A nanobody against a DUF1493 domain-containing protein

A helical phenylalanine, with acidic residues on either side and a loop nearby, marks this site on a DUF1493 domain-containing protein from Burkholderiaceae. The structures and binding effects here were computed rather than measured, and may be mistaken.

Target: MSQFTWNEFEDFVRREAGVSPKKILTKGHAVEGDLDITGDDAIEFMESFFDKFPVQVGDFEFNRYFSGEGFSLIEVARMVFSRKHQAKYDKVPLTLGMLYQAILDGEWNNQRLESLPR

Starting nanobody: QVQLQESGGGLVQAGGSLRLSCAASGRGVTIFNMGWFRKAPGKEREFVAAIKLILGTTYYADSVKGRFAFSRDNAKNTVYLQMNSLKPEDTAVYYCVAVTRAKYGDLTESDISYWGQGTQVTVSS

Here is the predicted structure of the unmutated complex.
Amino acid sequence: MSQFTWNEFEDFVRREAGVSPKKILTKGHAVEGDLDITGDDAIEFMESFFDKFPVQVGDFEFNRYFSGEGFSLIEVARMVFSRKHQAKYDKVPLTLGMLYQAILDGEWNNQRLESLPR
Amino acid sequence: QVQLQESGGGLVQAGGSLRLSCAASGRGVTIFNMGWFRKAPGKEREFVAAIKLILGTTYYADSVKGRFAFSRDNAKNTVYLQMNSLKPEDTAVYYCVAVTRAKYGDLTESDISYWGQGTQVTVSS
């Protein structure tokens, strides 16, 4: 059982991401989409998360959750014309709720975390 | 806290191949890097190859680039080193290593948190 509370996790997020003290953080907030944590900041954020909380990295994939390298013209065209177009532009959202659940689980499992209700 | 179990070493003729594996087990700490160091007789331990687990990036010592390939399984707590085109100078004890702190740059011996027992690789000429 994890010894970290939501409030302790929330304090971590505010500290590492420089989030305004006035902003209300919820489990539904996406790290990239709602908190604007991208690029090198996202790398540092995730490294700090795994350093602060004893969560095995497991099957975590950075590029699954955060904007990665550019797409080829062929990949972009296929995504624009396919039902998966929205998945490309939104990526799999990484939410604060998923991070907190990973703390409780002690291990990153993307299927389990991505299947959680909001 | 972390235990590392290597396997796959042995005797091989020059030009041959071996595949080393290392399984990590333990709890209470996060493993950030896994990799391999080696110790040849009369030489200092030297870095061979590693992976940064969060980003999935692999990197190699210049002496093994193009010949050795690093990979991992779906659980990401077991890593493999495919060693091709082996040379007599690759003869060494190969140690699996794990780092339990975030680390910028290349690994040095002082960064290593846990060492495996080592597995002997002998390349005959």
């Amino acid at each position: 059982m994890s010894q970290f509370t939501w409030n302790e996790f929330e304090d971590f997020v505010r500290r590492e991401a420089g989030v305004s003290p006035k902003k209300i953080l919820t489990k539904g907030h996406a790290v990239e989409g709602d908190l604007d944590i991208t690029g090198d900041d996202a790398i540092e954020f995730m490294e700090s998360f795994f350093d602060k909380f004893p969560v095995q990295v497991g099957d975590f994939e950075f590029n699954r959750y955060f904007s990665g390298e550019g797409f080829s013209l062929i990949e972009v065209a296929r995504m624009v014309f396919s039902r998966k177009h929205q998945a490309k532009y939104d990526k799999v959202p990484l939410t604060l709720g998923m991070l907190y659940q990973a703390i409780l689980d002690g291990e990153w499992n993307n299927q389990r975390l991505e299947s959680l209700p909001r | 806290q972390v235990q590392l179990q290597e396997s796959g070493g042995g005797l091989v003729q020059a030009g041959g191949s071996l595949r080393l594996s290392c399984a990590a087990s333990g709890r209470g700490v996060t493993i950030f890097n896994m990799g391999w160091f080696r110790k040849a007789p009369g030489k200092e331990r030297e870095f061979v190859a590693a992976i940064k687990l969060i980003l999935g990036t692999t990197y190699y010592a210049d002496s093994v680039k193009g010949r050795f390939a690093f990979s991992r399984d779906n659980a990401k707590n077991t890593v493999y080193l495919q060693m091709n085109s082996l040379k007599p100078e690759d003869t060494a004890v190969y140690y699996c290593v794990a780092v339990t702190r975030a680390k910028y740059g290349d690994l040095t011996e002082s960064d290593i948190s846990y060492w495996g027992q080592g597995t002997q690789v002998t390349v005959s000429s």

Both chains are numbered sequentially, without antibody conventions. The target's phenylalanine, F50, shares the helical part of the site with I43, E47 and D51, while a loop runs from F53 to E61, followed by F62. All substitutions were in the binder, each set made on the best design so far, the incumbent.

Trial 1 was T30S/L53K/L55W. In CDR1, T30 hydrogen-bonded to the target backbone at F50, F53 and V55 and rested against F50 and V55. In CDR2, L53 met the target's V57, and L55 its I43 and F62. Computed binding was far weaker, with no reliable pose. Charge and extra bulk may have disturbed these hydrophobic contacts.

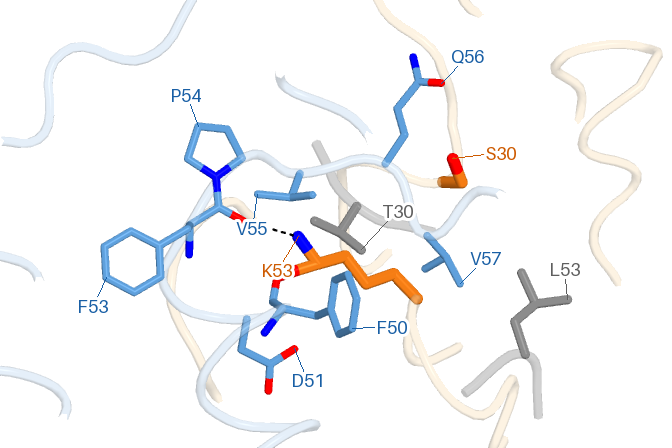
T30S and L53K near target F50, V55 and V57, with old side chains gray, new ones orange and target residues blue. In every panel, a dashed line is a polar contact in that particular model; the discussion ignores those that don't recur across predictions.

Trial 2 was G56S/Y104H. G56 in CDR2 had no consistent contact, and Y104 in CDR3 only grazed the target's E47. The variant was predicted to outperform the incumbent, and replaced it. S56 made no lasting contact, but H104 hydrogen-bonded to E47. A compact donor plausibly suited that carboxylate, although the two substitutions were not separated.

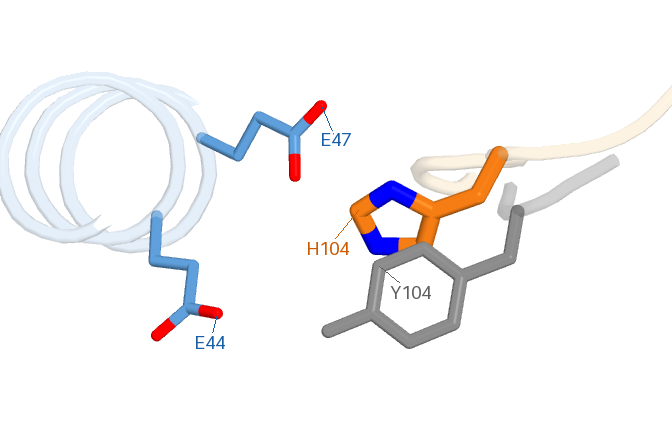
Y104H beside target E44 and E47.

Trial 3, G28W/V29T/T30S, lay within CDR1. G28 brushed the target's P54, V29 made a backbone hydrogen bond to Q56, and T30 held F50, F53 and V55. The prediction was a large loss of affinity. S30 kept the hydrogen bonds but lost the packing on V55, T29 lost the Q56 bond, and W28 added little. The binder's F32 reached E47, apparently without compensating.

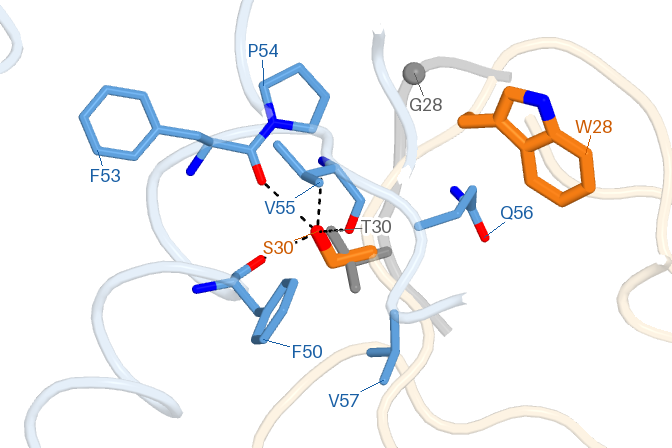
T30S and G28W near target F50, P54, V55 and Q56.

Trial 4 was V29S/F32T. V29 bonded to the target's Q56, and F32 lay against F50 and D51. Given these substitutions, the binder was expected to bind far worse. S29 kept its bond, but T32 lost contact. New backbone bonds from the binder's G28 and I31 to Q56, and a salt bridge from K52 to E47, seemingly could not replace the aromatic packing.

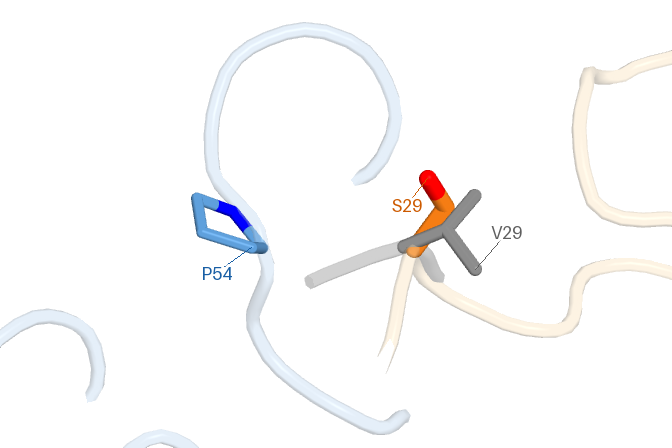
V29S near target P54.

Trial 5, K52L/K103V/S113N, changed one CDR2 and two CDR3 residues, none in regular contact with the target. Binding was computed to be tighter, and this became the incumbent, retaining S56 and H104. L52 just reached the target's E47, while V103 and N113 stayed clear. The binder's F32 gained packing on E47, and T30 lost its packing on V55. These small shifts did not clearly explain the gain.

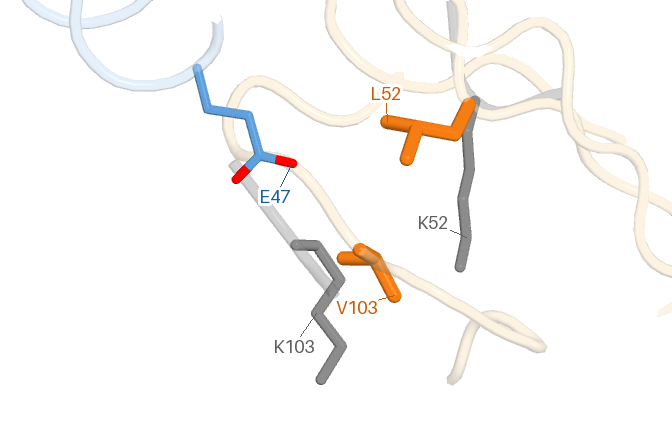
K52L and K103V near target E47.

Trial 6 was G28Q/I31F/L53F. G28 and I31 skimmed the target's P54 and V57 respectively, and L53 leaned on V57. In the model, this variant fell far below the incumbent and had no dependable pose. Two new rings near V57 may have crowded the loops.

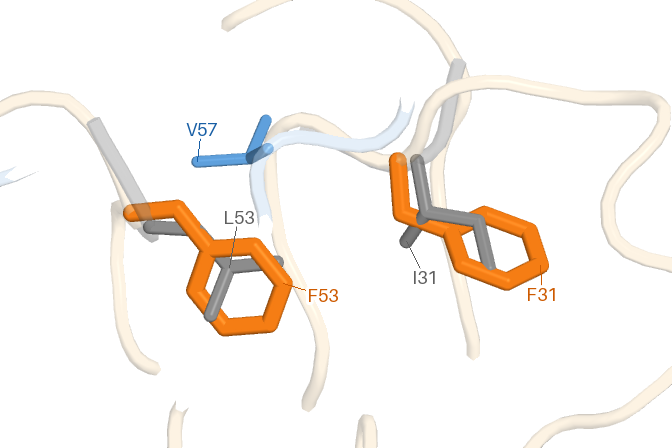
L53F and I31F near target V57, with the variant laid onto the earlier pose.

Trial 7 was L52R/H104Y. L52 grazed the target's E47, and H104 hydrogen-bonded to it. The pair was predicted to reduce affinity. R52 formed no salt bridge, Y104 lost contact, and the binder's A102 no longer rested on E47. This was consistent with histidine helping, although position 52 had changed too.

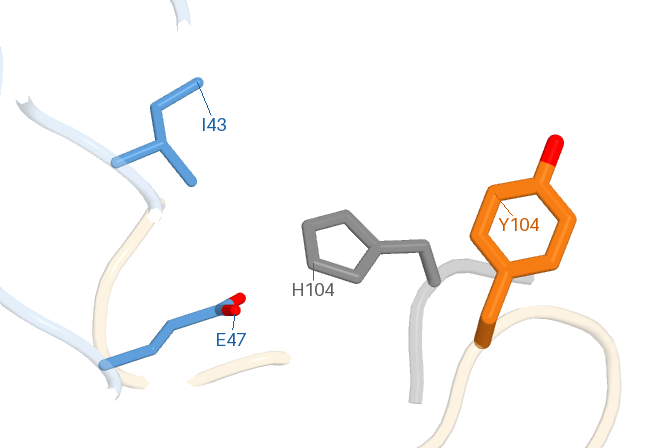
H104Y beside target I43 and E47.

Trial 8 was I31G/L52I/I54L. I31 brushed the target's V57 and L52 its E47, while I54 in CDR2 nestled among E47, F50, V57 and F60. The resulting binder was expected to bind much worse, and no convincing pose emerged. Glycine may have loosened CDR1, or the altered branching may have fitted poorly.

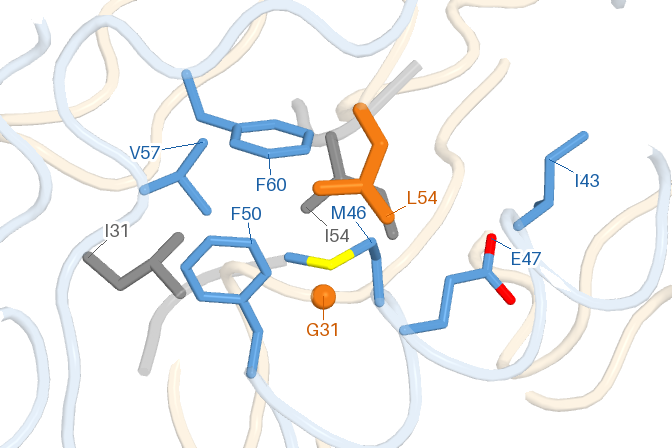
I54L and I31G near target E47, F50, V57 and F60.

Trial 9 was G28I/I31L/F32P. G28 and I31 lightly touched the target's P54 and V57, and F32 covered E47, F50 and D51. Computed binding dropped sharply, and the binder could not be placed reliably. Proline removed the aromatic surface and restricted the backbone, either of which could have contributed.

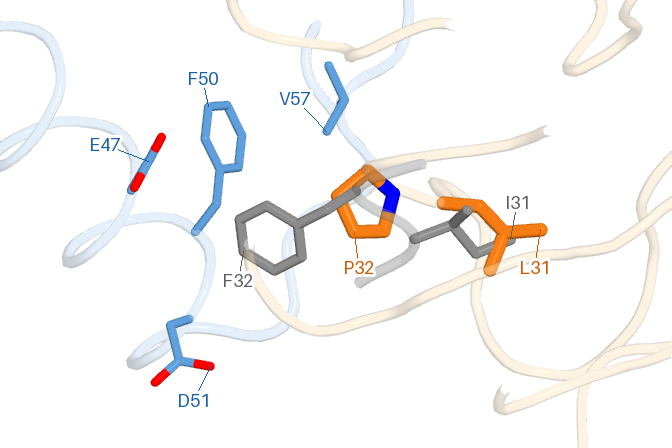
F32P and I31L near target E47, F50, D51 and V57, with the variant laid onto the earlier pose.

Trial 10, L52S/H104R, replaced a light contact and a hydrogen bond with the target's E47. The variant was predicted to perform worse than the incumbent. R104 formed a salt bridge with E47, and the binder's framework residue N74 gained a backbone bond to D59, but S52 lost contact. Either leucine mattered more than its slight contact suggested, or flexible arginine was a poor exchange for histidine.

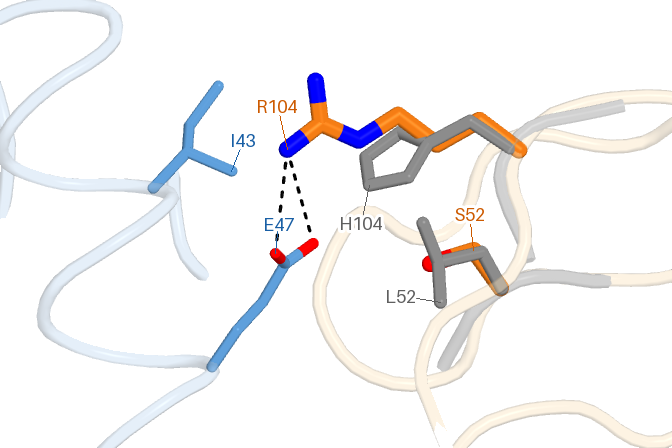
H104R and L52S near target I43 and E47.

Trial 11 was T30V/F32R. T30 bonded to the target backbone at F50 and V55, and both old residues packed against F50. The model marked the pair as strongly affinity-reducing. V30, lacking a hydroxyl, lay against P54 and V55, R32 formed a salt bridge with D51, and the binder's A102 left E47. Neither new residue covered F50, which probably outweighed the charge pairing.

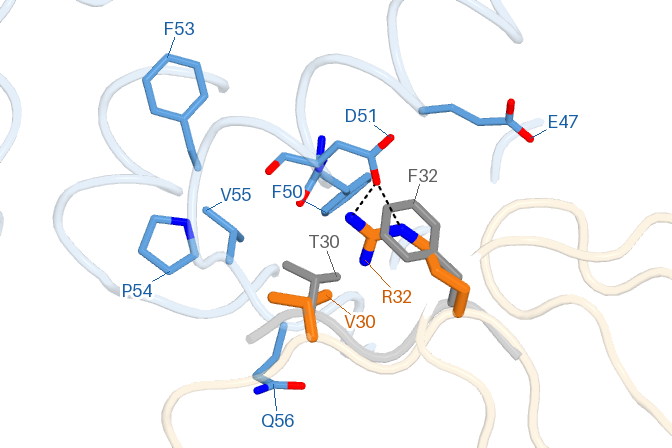
T30V and F32R near target F50, D51, P54 and V55.

Trial 12 was I54V/A102I. I54 contacted the target's E47, F50, V57 and F60, and A102 in CDR3 sat against E47. With these, the binder was expected to bind worse. The pose shifted: I102 still met E47, but V54 and the binder's F32 lost it, and T30 let go of F50. The larger residue at 102 may have displaced the binder.

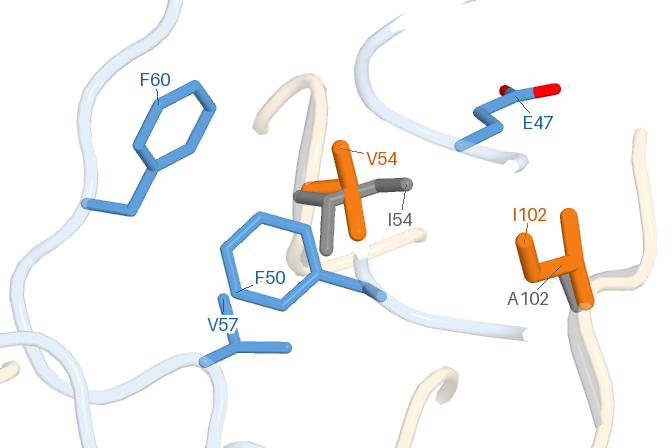
I54V and A102I near target E47, F50, V57 and F60, with the old binder laid onto the new pose.

Trial 13 was V29I/F32R/I54F. V29 now only skimmed the target's P54, while F32 and I54 both pressed on E47 and F50. Computed binding was weaker. I29 made a backbone bond to Q56, R32 packed on F50 and paired with D51, F54 added M46, and the binder's N74 bonded to E61. However, T30 lost its hold on F50, perhaps the price of accommodating larger neighbours.

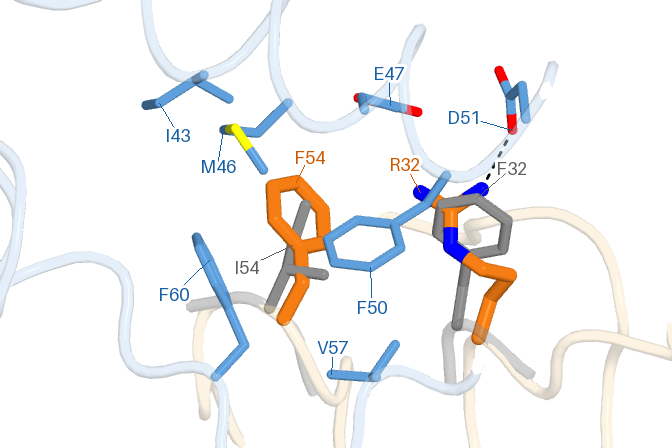
I54F and F32R near target M46, E47, F50, D51 and F60.

Trial 14 was G28S/L55F. G28 brushed the target's P54, and L55 lay against I43 and F62. The variant was predicted to do far worse than the incumbent, with no trustworthy pose. As with tryptophan earlier, a ring at 55 may have fitted badly, though losing glycine's flexibility could also have mattered.

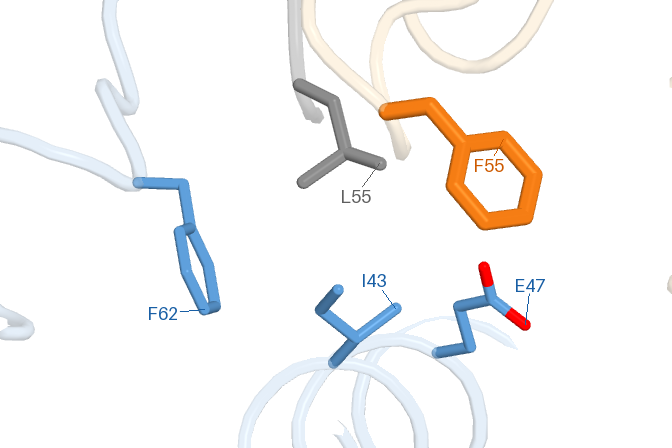
L55F near target I43, E47 and F62, with the variant laid onto the earlier pose.

Trial 15 was G26L/T30P/I54V. G26 in CDR1 grazed the target's Q56, T30 held F50 and V55, and I54 met E47, F50, V57 and F60. The set was predicted to be roughly affinity-neutral, and the incumbent stayed. L26 still only grazed Q56, and V54 kept isoleucine's partners, which pointed towards A102I as the problem in trial 12. P30 gave up the hydrogen bonds and rested on P54. Its rigidity may have compensated, but the contacts did not explain the tie.

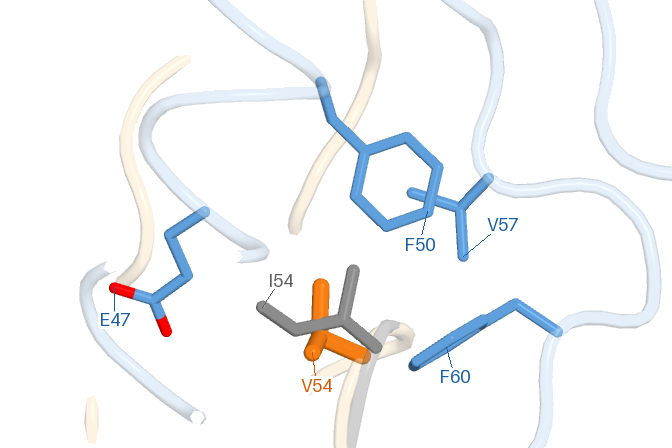
I54V among target E47, F50, V57 and F60.

Trial 16 was I31L/I54P/A102I. I31 skimmed the target's V57, I54 lay between helix and loop, and A102 touched E47. So altered, the binder was expected to bind far worse, and its pose was unresolved. Proline may have distorted CDR2, compounding any crowding at 102.

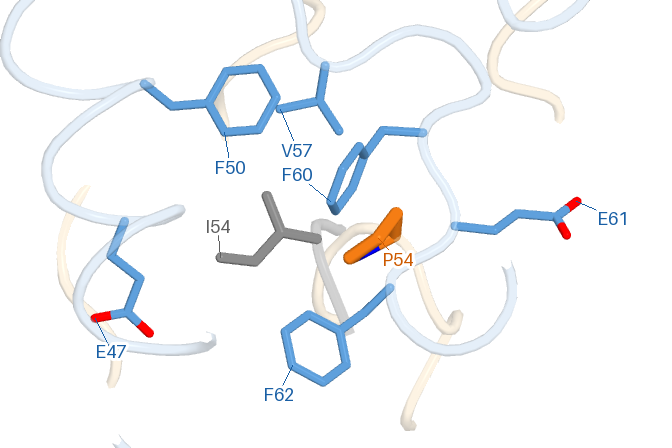
I54P near target E47, F50, V57 and F60, with the variant laid onto the earlier pose.

Trial 17 was L52N/V103K/N113S, restoring the starting residues at 103 and 113. Of the outgoing residues, only L52 touched the target, lightly, at E47. Computed binding weakened. None of the replacements made a lasting contact. Leucine may have supported the neighbouring loops, but its effect was never isolated.

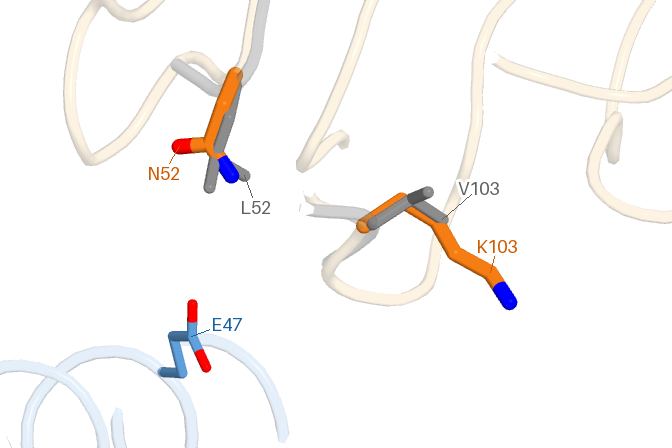
L52N and V103K near target E47.

Trial 18 was T30Q/L55F. T30 engaged the target's F50 and V55, and L55 its I43 and F62. The variant was predicted to perform far below the incumbent. Q30 kept only the bond to V55. F55 retained leucine's partners and added E47, but the binder's F32 and A102 lost E47, and I54 lost V57. The larger side chains probably pried the interface apart.

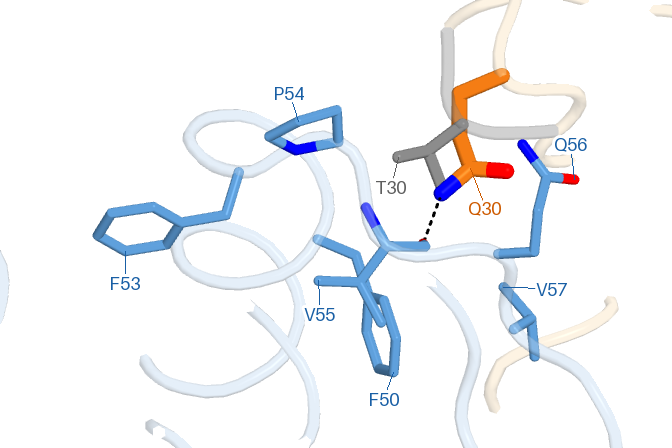
T30Q near target F50 and V55.

The best design overall came from trial 5 and carried K52L/G56S/K103V/Y104H/S113N. It was predicted to bind far better than the start, with moderate confidence in the modelled interface.

Final nanobody: QVQLQESGGGLVQAGGSLRLSCAASGRGVTIFNMGWFRKAPGKEREFVAAILLILSTTYYADSVKGRFAFSRDNAKNTVYLQMNSLKPEDTAVYYCVAVTRAVHGDLTESDINYWGQGTQVTVSS

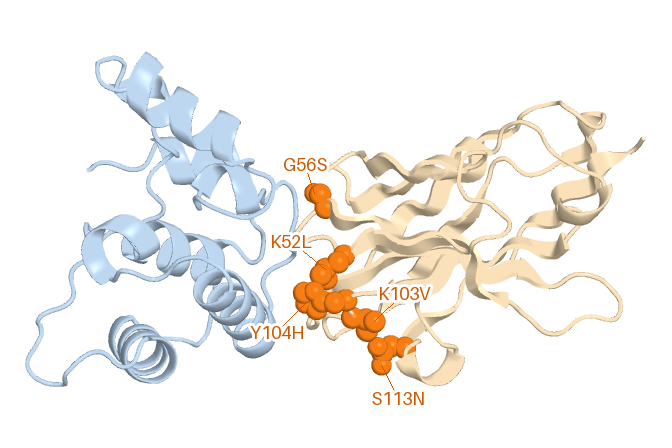
The final complex, with the target pale blue, the binder pale orange and side chains that differ from the start as orange spheres.

Although substitutions always came in groups, the predictions favored a consistent arrangement. The target's F50 was best covered by the binder's F32 and a beta-branched residue at 54, isoleucine or possibly valine, reaching V57 and F60. Threonine at 30 supplied hydrogen bonds to the target backbone, and only the variant with proline there held level. Leucines at 53 and 55 suited the target's V57 and its I43 and F62, with framework N74 resting on D59. Around the target's E47, the predictions favored histidine as a donor at 104, small alanine at 102 and leucine at 52. They disfavored variants that put aromatic rings at 53 or 55, replaced G28 or I31, put proline at 32 or 54, or traded close packing for salt bridges.